# Edits to a minibinder against the copper chaperone PCu(A)C

The target is the copper chaperone PCu(A)C from Kordiimonadaceae, possibly a single domain of it. Its site spans strands and adjoining loops, faced by two helices of a 90-residue minibinder. All structures and effects described here are computed, not measured, and real binding may differ.

Target sequence: MKAAVFALFSMLVIMPTTAKGHDTNADHTLDISDVWARKTRRTTSAAVYLKIHNGTETVESITDVSSPIANMATLHLSQEVDGVMRMDMQDSVPVPVGATVAFEPGGLHIMLMGLSKPLAEGDVFPVTLSFEQAGDITVYVDVTGLSGPQTK

Starting binder: MSKEEIELEIEIIKLLLRLARLLYRLYKYYKRRRRLYRRLRRRGLEVDEEEEELEDDIYRVAKRVLQRYSDSVEVYEERLEDLEELLEEQ

Predicted starting complex, target first:
């Protein structure tokens, strides 16, 4: 019995439990999309934005972030309190079943600090998100101009 | 500013940046440990409460310092870049 046959058999044993009558347009995956950052003049910091849709049947959380282009990467939430912008480190970000969580300017973001070089428009670089259930997922960040992603 | 004053400030800023990276690693490590303790409790397993309390204290200090450092990191790294440029002009 080949190793590939064992892998397929194991997948079949698991699938009956999860596929029982609950396929209502869910793709049963975590979908990470619209991953971008603005160009930078300096190497001090950059903010990464994205959207996460939890199409699985399991509650998820982002528990950590990292990138090889930065000395430090943290989850942050920006909020305006009494006319002053505050940025607070988040230990984790929940992604409830069926929810789409947006990281967007003025809200949640991945803060990268100590970049190895300035980000130029058109650059692409990796960021790894650690999920409580799904483990590590690496996505690629598109560096945009100062106005952010362009729509046609 | 004298050359000696510029060089000293550069040394101090570099030390602070190294310390911040160490605290960042402690924060990540102990954040992961806090999740482990939560998983153990969900499974009904016993945890060493004295060790957990110590680890929680380390986590809280590291997080607090990093939160304050992340508010200032752009200032420190920008200052370092400016000082290094100024030193080259001498």
């Amino acid at each position: 019995m080949k190793a590939a046959v064992f892998a397929l058999f194991s997948m079949l044993v698991i699938m009956p439990t999860t596929a029982k009558g609950h396929d209502t347009n869910a793709d049963h995956t975590l979908d990470i999309s619209d991953v971008w950052a603005r160009k930078t003049r300096r190497t001090t910091s950059a903010a990464v934005y994205l959207k996460i849709h939890n199409g699985t049947e399991t509650v998820e959380s982002i528990t950590d972030v990292s990138s090889p282009i930065a000395n430090m990467a943290t989850l942050h939430l920006s909020q305006e309190v009494d006319g002053v912008m505050r940025m607070d480190m988040q230990d984790s970000v929940p992604v409830p079943v069926g929810a789409t969580v947006a990281f967007e300017p003025g809200g949640l973001h991945i803060m990268l600090m100590g970049l190895s070089k300035p980000l130029a428009e058109g650059d692409v670089f990796p960021v790894t998100l650690s999920f409580e259930q799904a483990g590590d997922i690496t996505v690629y960040v598109d560096v945009t101009g100062l106005s952010g992603p362009q729509t046609k | 500013m004298s050359k000696e004053e510029i060089e000293l400030e550069i040394e101090i800023i570099k030390l602070l940046l190294r310390l911040a990276r160490l605290l960042y690693r402690l924060y990540k490590y102990y954040k992961r440990r806090r999740r482990l303790y939560r998983r153990l409790r969900r499974r009904g397993l016993e945890v060493d409460e004295e060790e957990e309390e110590l680890e929680d204290d380390i986590y809280r200090v590291a997080k607090r310092v990093l939160q304050r450092y992340s508010d200032s990191v752009e200032v420190y790294e920008e200052r370092l870049e400016d000082l290094e440029e100024l030193l080259e002009e001498q």

Each step edits the incumbent, the best design so far, and is compared with it. Residues belong to the binder unless marked as the target's.

## Step 1: Y24Q and D71M

Y24Q with D71M is predicted to be very harmful. In helix 1, Tyr24 packs against target Met72 and Thr74 and hydrogen-bonds to the target's Ala73 backbone, whereas Asp71 in helix 2 only grazes the target. The variant cannot be placed reliably, so blaming the lost ring is tentative.

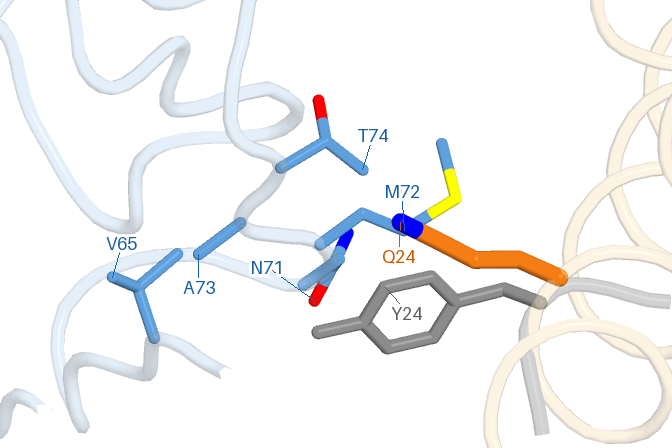
Y24Q, overlaid on the earlier pose near target Met72, Ala73 and Thr74, with the old side chain gray, the new orange and target residues blue. Each close-up shows one of several predicted models, with close polar atoms joined by dashes; the discussion ignores those that don't recur across predictions.

## Step 2: Y27F and E74Y

With Y27F and E74Y, predicted binding is weaker. Phe27 still contacts target Met89 but lacks the hydroxyl that bonded to target Asp91. Tyr74 exchanges glutamate's contacts with target Thr44 and Ser45 for packing on target Met111. Either lost hydrogen bond could matter.

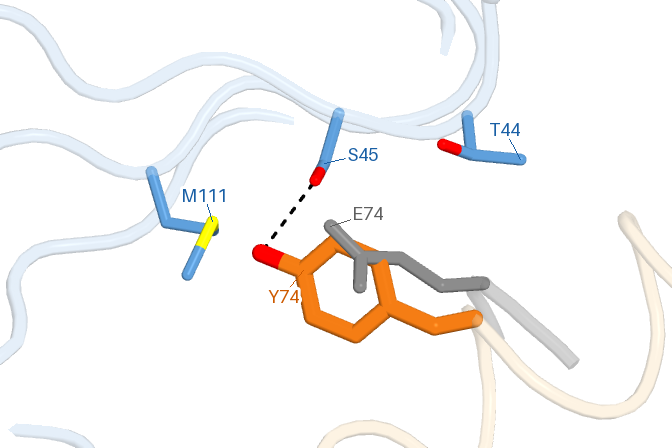
E74Y with target Thr44, Ser45 and Met111.

## Step 3: R21H, Y59H, E77Y and E81D

R21H, Y59H, E77Y and E81D are together computed to be favorable, and become part of the incumbent. Glu77 touched only target Thr44; Tyr77 also reaches target Met113 and Gly114 and hydrogen-bonds to target Asn71. His21 bonds to that asparagine's backbone, and His59 preserves a bond to target Asp91. Asp81 trades a salt bridge with target Arg42 for a bond to target Thr43. The ring's broader coverage at 77 plausibly helps, though no edit is isolated.

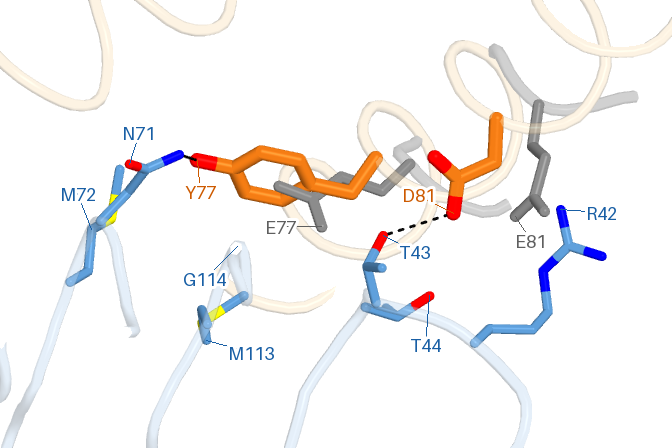
E77Y and E81D with target Arg42, Thr43, Thr44, Asn71 and Met113.

## Step 4: K63H and E74L

The K63H and E74L variant is superior by the score and becomes the incumbent. His63 gives up lysine's salt bridge with target Asp91 but hydrogen-bonds to the target's Met89 backbone. Leu74 leaves the target's polar Thr44 and Ser45 for its Met113, a natural partner for an aliphatic side chain. Arg35 and Arg38 also gain salt bridges, to target Asp136 and Glu132 respectively.

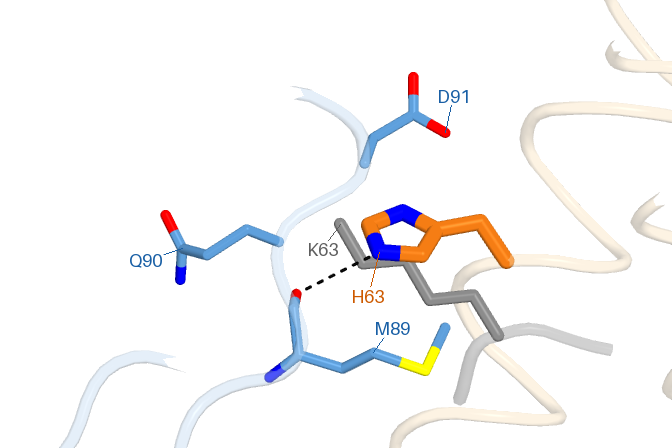
K63H with target Met89, Gln90 and Asp91.

## Step 5: K31G, S70L and Y77F

Combining K31G, S70L and Y77F is predicted to be harmless but no improvement, so the incumbent stays. Gly31 loses lysine's salt bridges to target Asp64 and Asp91. Phe77 keeps the ring's packing without the bond to target Asn71, and Leu70 reaches target Met113. Gains and losses may cancel.

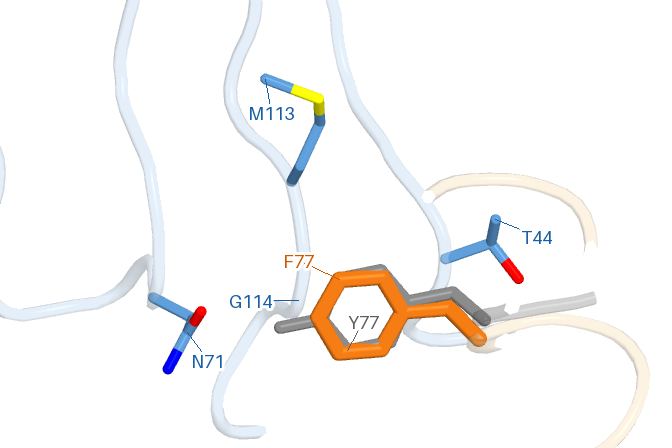
Y77F with target Thr44, Asn71, Met113 and Gly114.

## Step 6: V73I, Y77R, E78Q and E85L

V73I, Y77R, E78Q and E85L give what is expected to be a weaker binder. Arg77 loses target Gly114 and Asn71, and Ile73 makes little contact. Gln78 and Leu85 both forfeit salt bridges to target Arg42, so less negative charge near that loop may contribute.

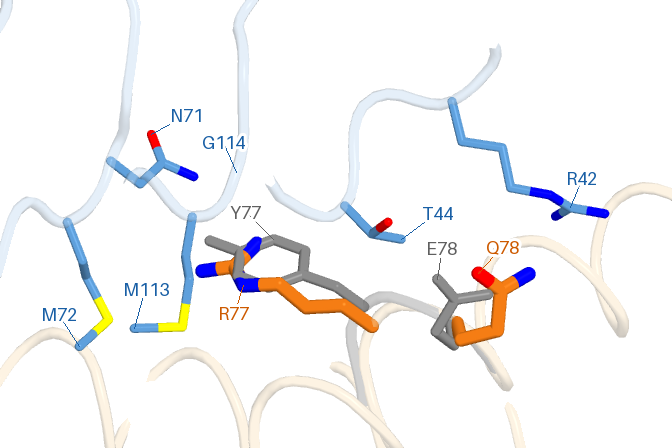
Y77R and E78Q with target Arg42, Thr44, Asn71 and Met113.

## Step 7: L45E, S70L and V73I

Predicted binding is stronger with L45E, S70L and V73I, which are carried forward. Ser70 only brushed target His76, whereas Leu70 packs against target His76, Met89 and Met113. Ile73 keeps target Met72 but releases target Met113, and loop position 45 has no lasting contact either way. Leucine probably fills a hydrophobic patch, although both helix edits appeared earlier in combinations that brought no gain.

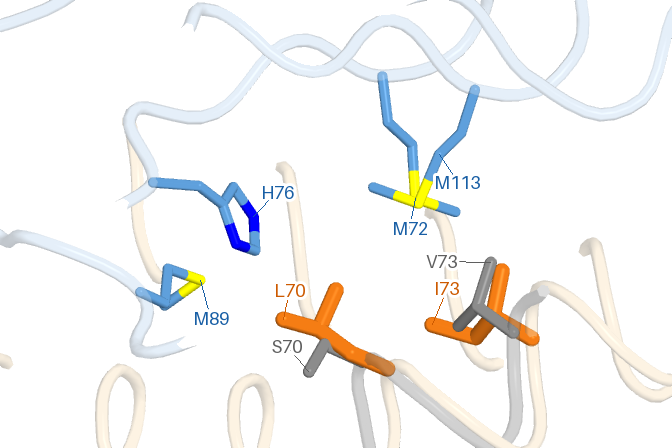
S70L and V73I with target Met72, His76, Met89 and Met113.

## Step 8: L23V and D82T

L23V plus D82T is computed to be neutral and is not kept. Position 23 makes no sustained target contact. Thr82 replaces a salt bridge to target Arg42 with a hydrogen bond, which apparently suffices.

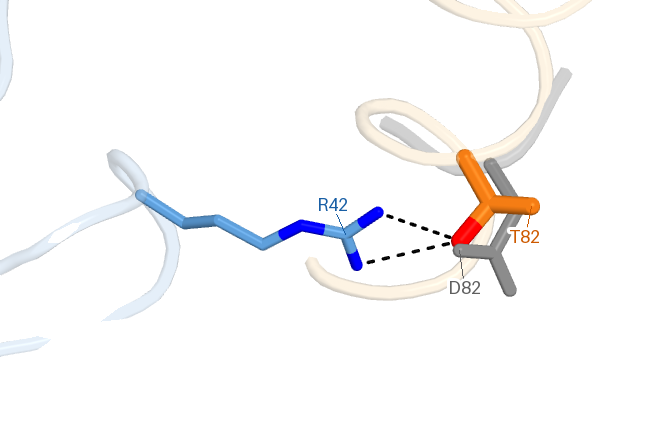
D82T with target Arg42.

## Step 9: R34H, Q67Y and D82Y

The set R34H, Q67Y and D82Y is inferior by the score. His34 and Tyr82 lose salt bridges to target Asp91 and Arg42, respectively. Tyr67 contacts target Asp88 and Met89 but abandons glutamine's bonds to the target's Met87 and Met89 backbone. The new packing seems not to repay these polar losses.

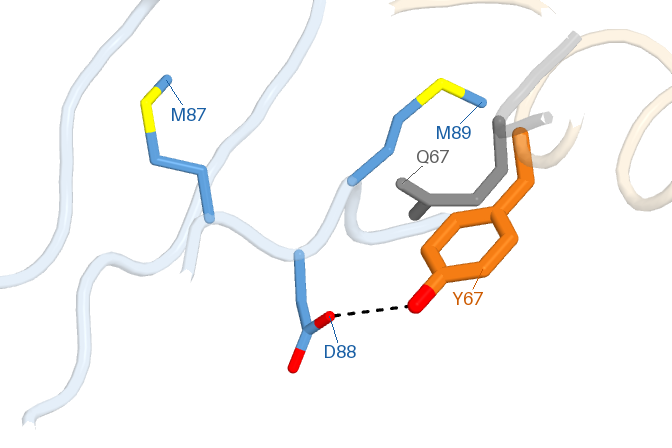
Q67Y with target Met87, Asp88 and Met89.

## Step 10: E78D and D82T

E78D and D82T leave predicted binding about unchanged, and the incumbent stands. The shorter Asp78 still forms a salt bridge with target Arg42, and Thr82 again hydrogen-bonds to it, suggesting that this loop accepts varied polar partners.

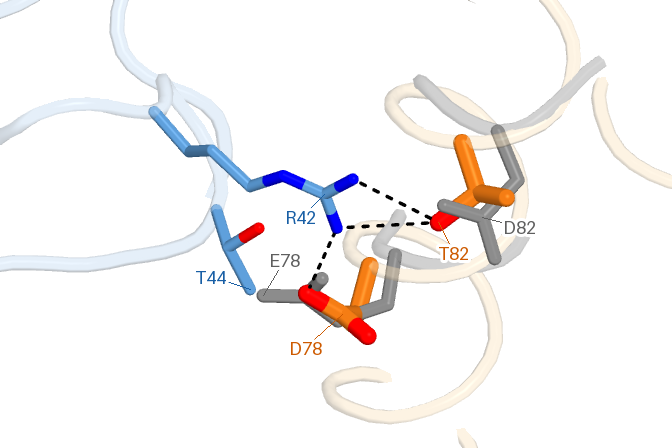
E78D and D82T with target Arg42 and Thr44.

## Step 11: I73G, Y77W, E78D and E85L

Together, I73G, Y77W, E78D and E85L are computed to be strongly unfavorable. Gly73 loses target Met72 and may destabilize helix 2. Trp77 retains packing but not the bond to target Asn71. Asp78 keeps its salt bridge to target Arg42, while Leu85 cannot. Since E78D was tolerated before, suspicion falls on the others.

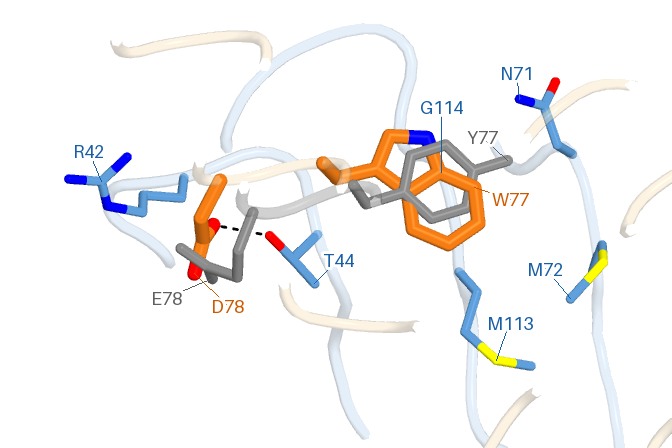
Y77W and E78D with target Arg42, Thr44, Asn71 and Met113.

## Step 12: R35G and E85M

By the score, R35G with E85M roughly ties the incumbent, which remains. Gly35 drops bonds to target Phe131 and Asp136, and Met85 drops the salt bridge to target Arg42, which Asp81 picks up. These outer contacts appear dispensable.

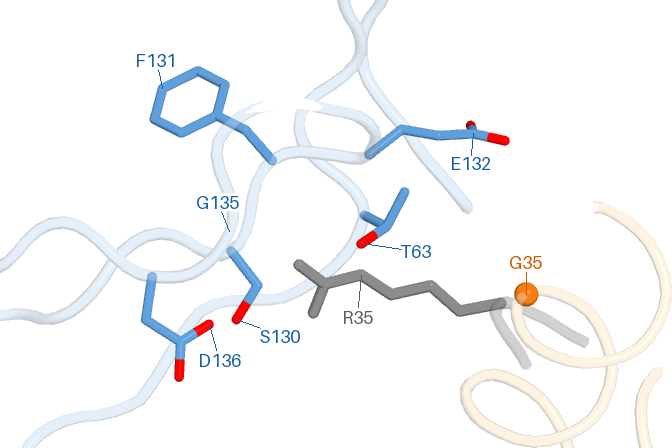
R35G with target Phe131, Glu132 and Asp136.

## Step 13: H21R, K31G, Y77F and E78D

H21R, K31G, Y77F and E78D are predicted to be harmless, without displacing the incumbent. Arg21 keeps the bond to the target's Asn71 backbone, and Asp78 the salt bridge to target Arg42. As in step 5, Gly31 loses contact and Phe77 preserves packing, suggesting that neither Lys31 nor the Tyr77 hydroxyl is essential.

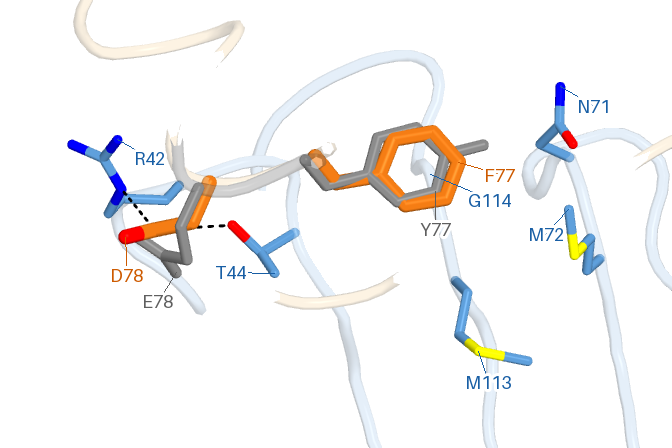
Y77F and E78D with target Arg42, Thr44, Asn71 and Met113.

## Step 14: Y27H and Q67Y

A weaker binder is expected from Y27H and Q67Y. The smaller His27 loses target Met89 and scarcely reaches target Asp91. Tyr67 again trades backbone bonds for contacts with target Asp88 and Met89, and His63 loses its backbone bond too. The hold on this strand probably loosens.

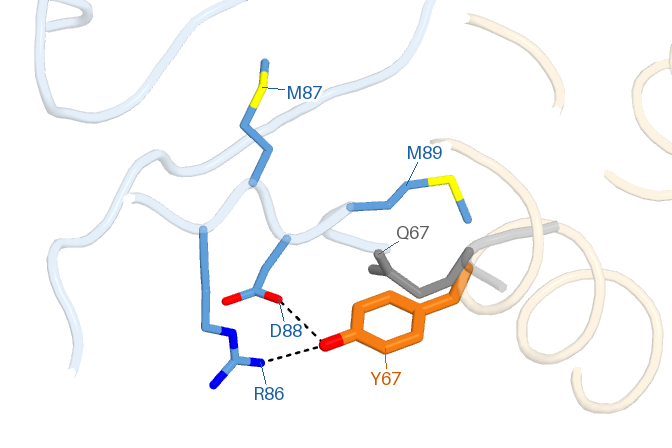
Q67Y with target Met87, Asp88 and Met89.

## Step 15: Y24I, E78Q and D81Q

Y24I, E78Q and D81Q are predicted to be harmful. Ile24 still packs on target Met72 but cannot bond to the target's Ala73 backbone. Gln78 loses the salt bridge to target Arg42, while Gln81 adds bonds to target Thr43. The loss of either hydroxyl or charge could be responsible.

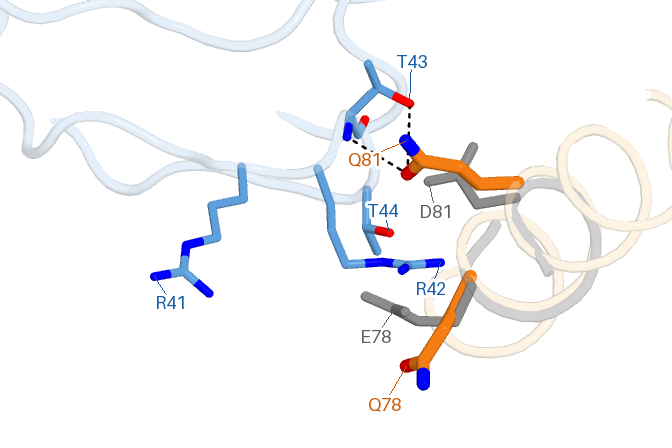
D81Q and E78Q with target Arg42, Thr43 and Thr44.

## Step 16: R42L, I73S and L74M

The combination R42L, I73S and L74M is computed to be unfavorable. The binder's own Arg42, in helix 1, formed a salt bridge with target Glu132 that leucine cannot. Ser73 only skims target Met72 and Met113, while Met74 preserves packing on the latter. As in step 11, shrinking position 73 may be costly.

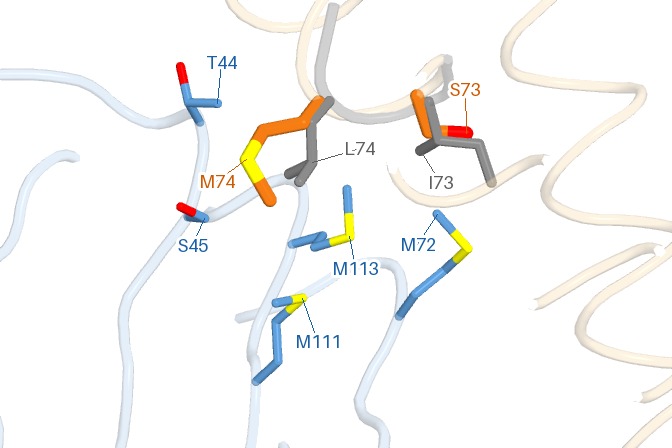
L74M and I73S with target Met72 and Met113.

## Step 17: R35K and Q67F

With R35K and Q67F, predicted binding is essentially the same, and neither is kept. Lys35 holds the target's Phe131 backbone and exchanges target Asp136 for target Thr63 and Glu132. Phe67 replaces backbone bonds with packing along target Met87 to Met89, so glutamine's bonds are apparently replaceable.

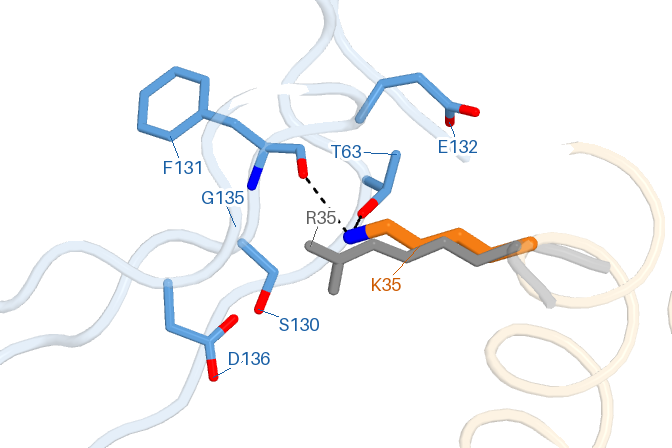
R35K with target Thr63, Phe131, Glu132 and Asp136.

## The final design

The best design comes from step 7 and carries the edits of steps 3, 4 and 7. It is expected to be a much stronger binder than the start, with a confidently modelled interface.

Final binder: MSKEEIELEIEIIKLLLRLAHLLYRLYKYYKRRRRLYRRLRRRGEEVDEEEEELEDDIHRVAHRVLQRYLDSILVYYERLDDLEELLEEQ

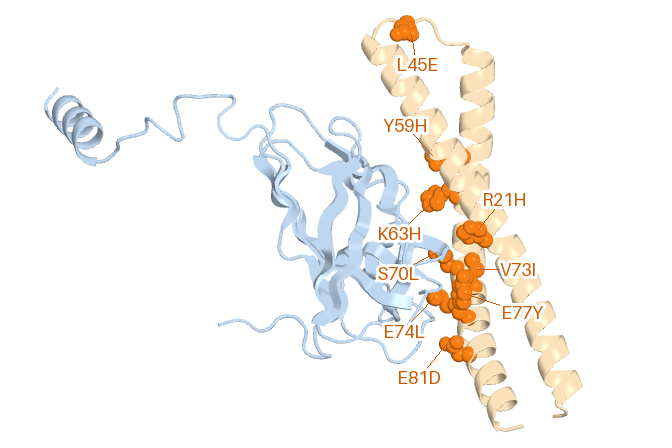
The final complex, with the target pale blue, the binder pale orange and side chains that differ from the start as orange spheres.

## What the target wants

The predictions favor hydrophobic cover for the target's Met72, Met89 and Met113: leucine at binder positions 70 and 74, a branched aliphatic residue at 73, and tyrosine or phenylalanine at 77. They also favor tyrosines at 24 and 27, which combine packing with hydrogen bonds to the target's Ala73 backbone and Asp91. His63 and Gln67 suit the backbone around target Met89, and an acid at 78 suits target Arg42. Positions 31, 35, 82 and 85 appear more forgiving.

Designs fare worse in the predictions when they replace Tyr24 or Tyr27, put glycine or serine at 73, neutralize 78, or place tyrosine at 67. Because every step combines edits, these residue-level preferences remain inferences.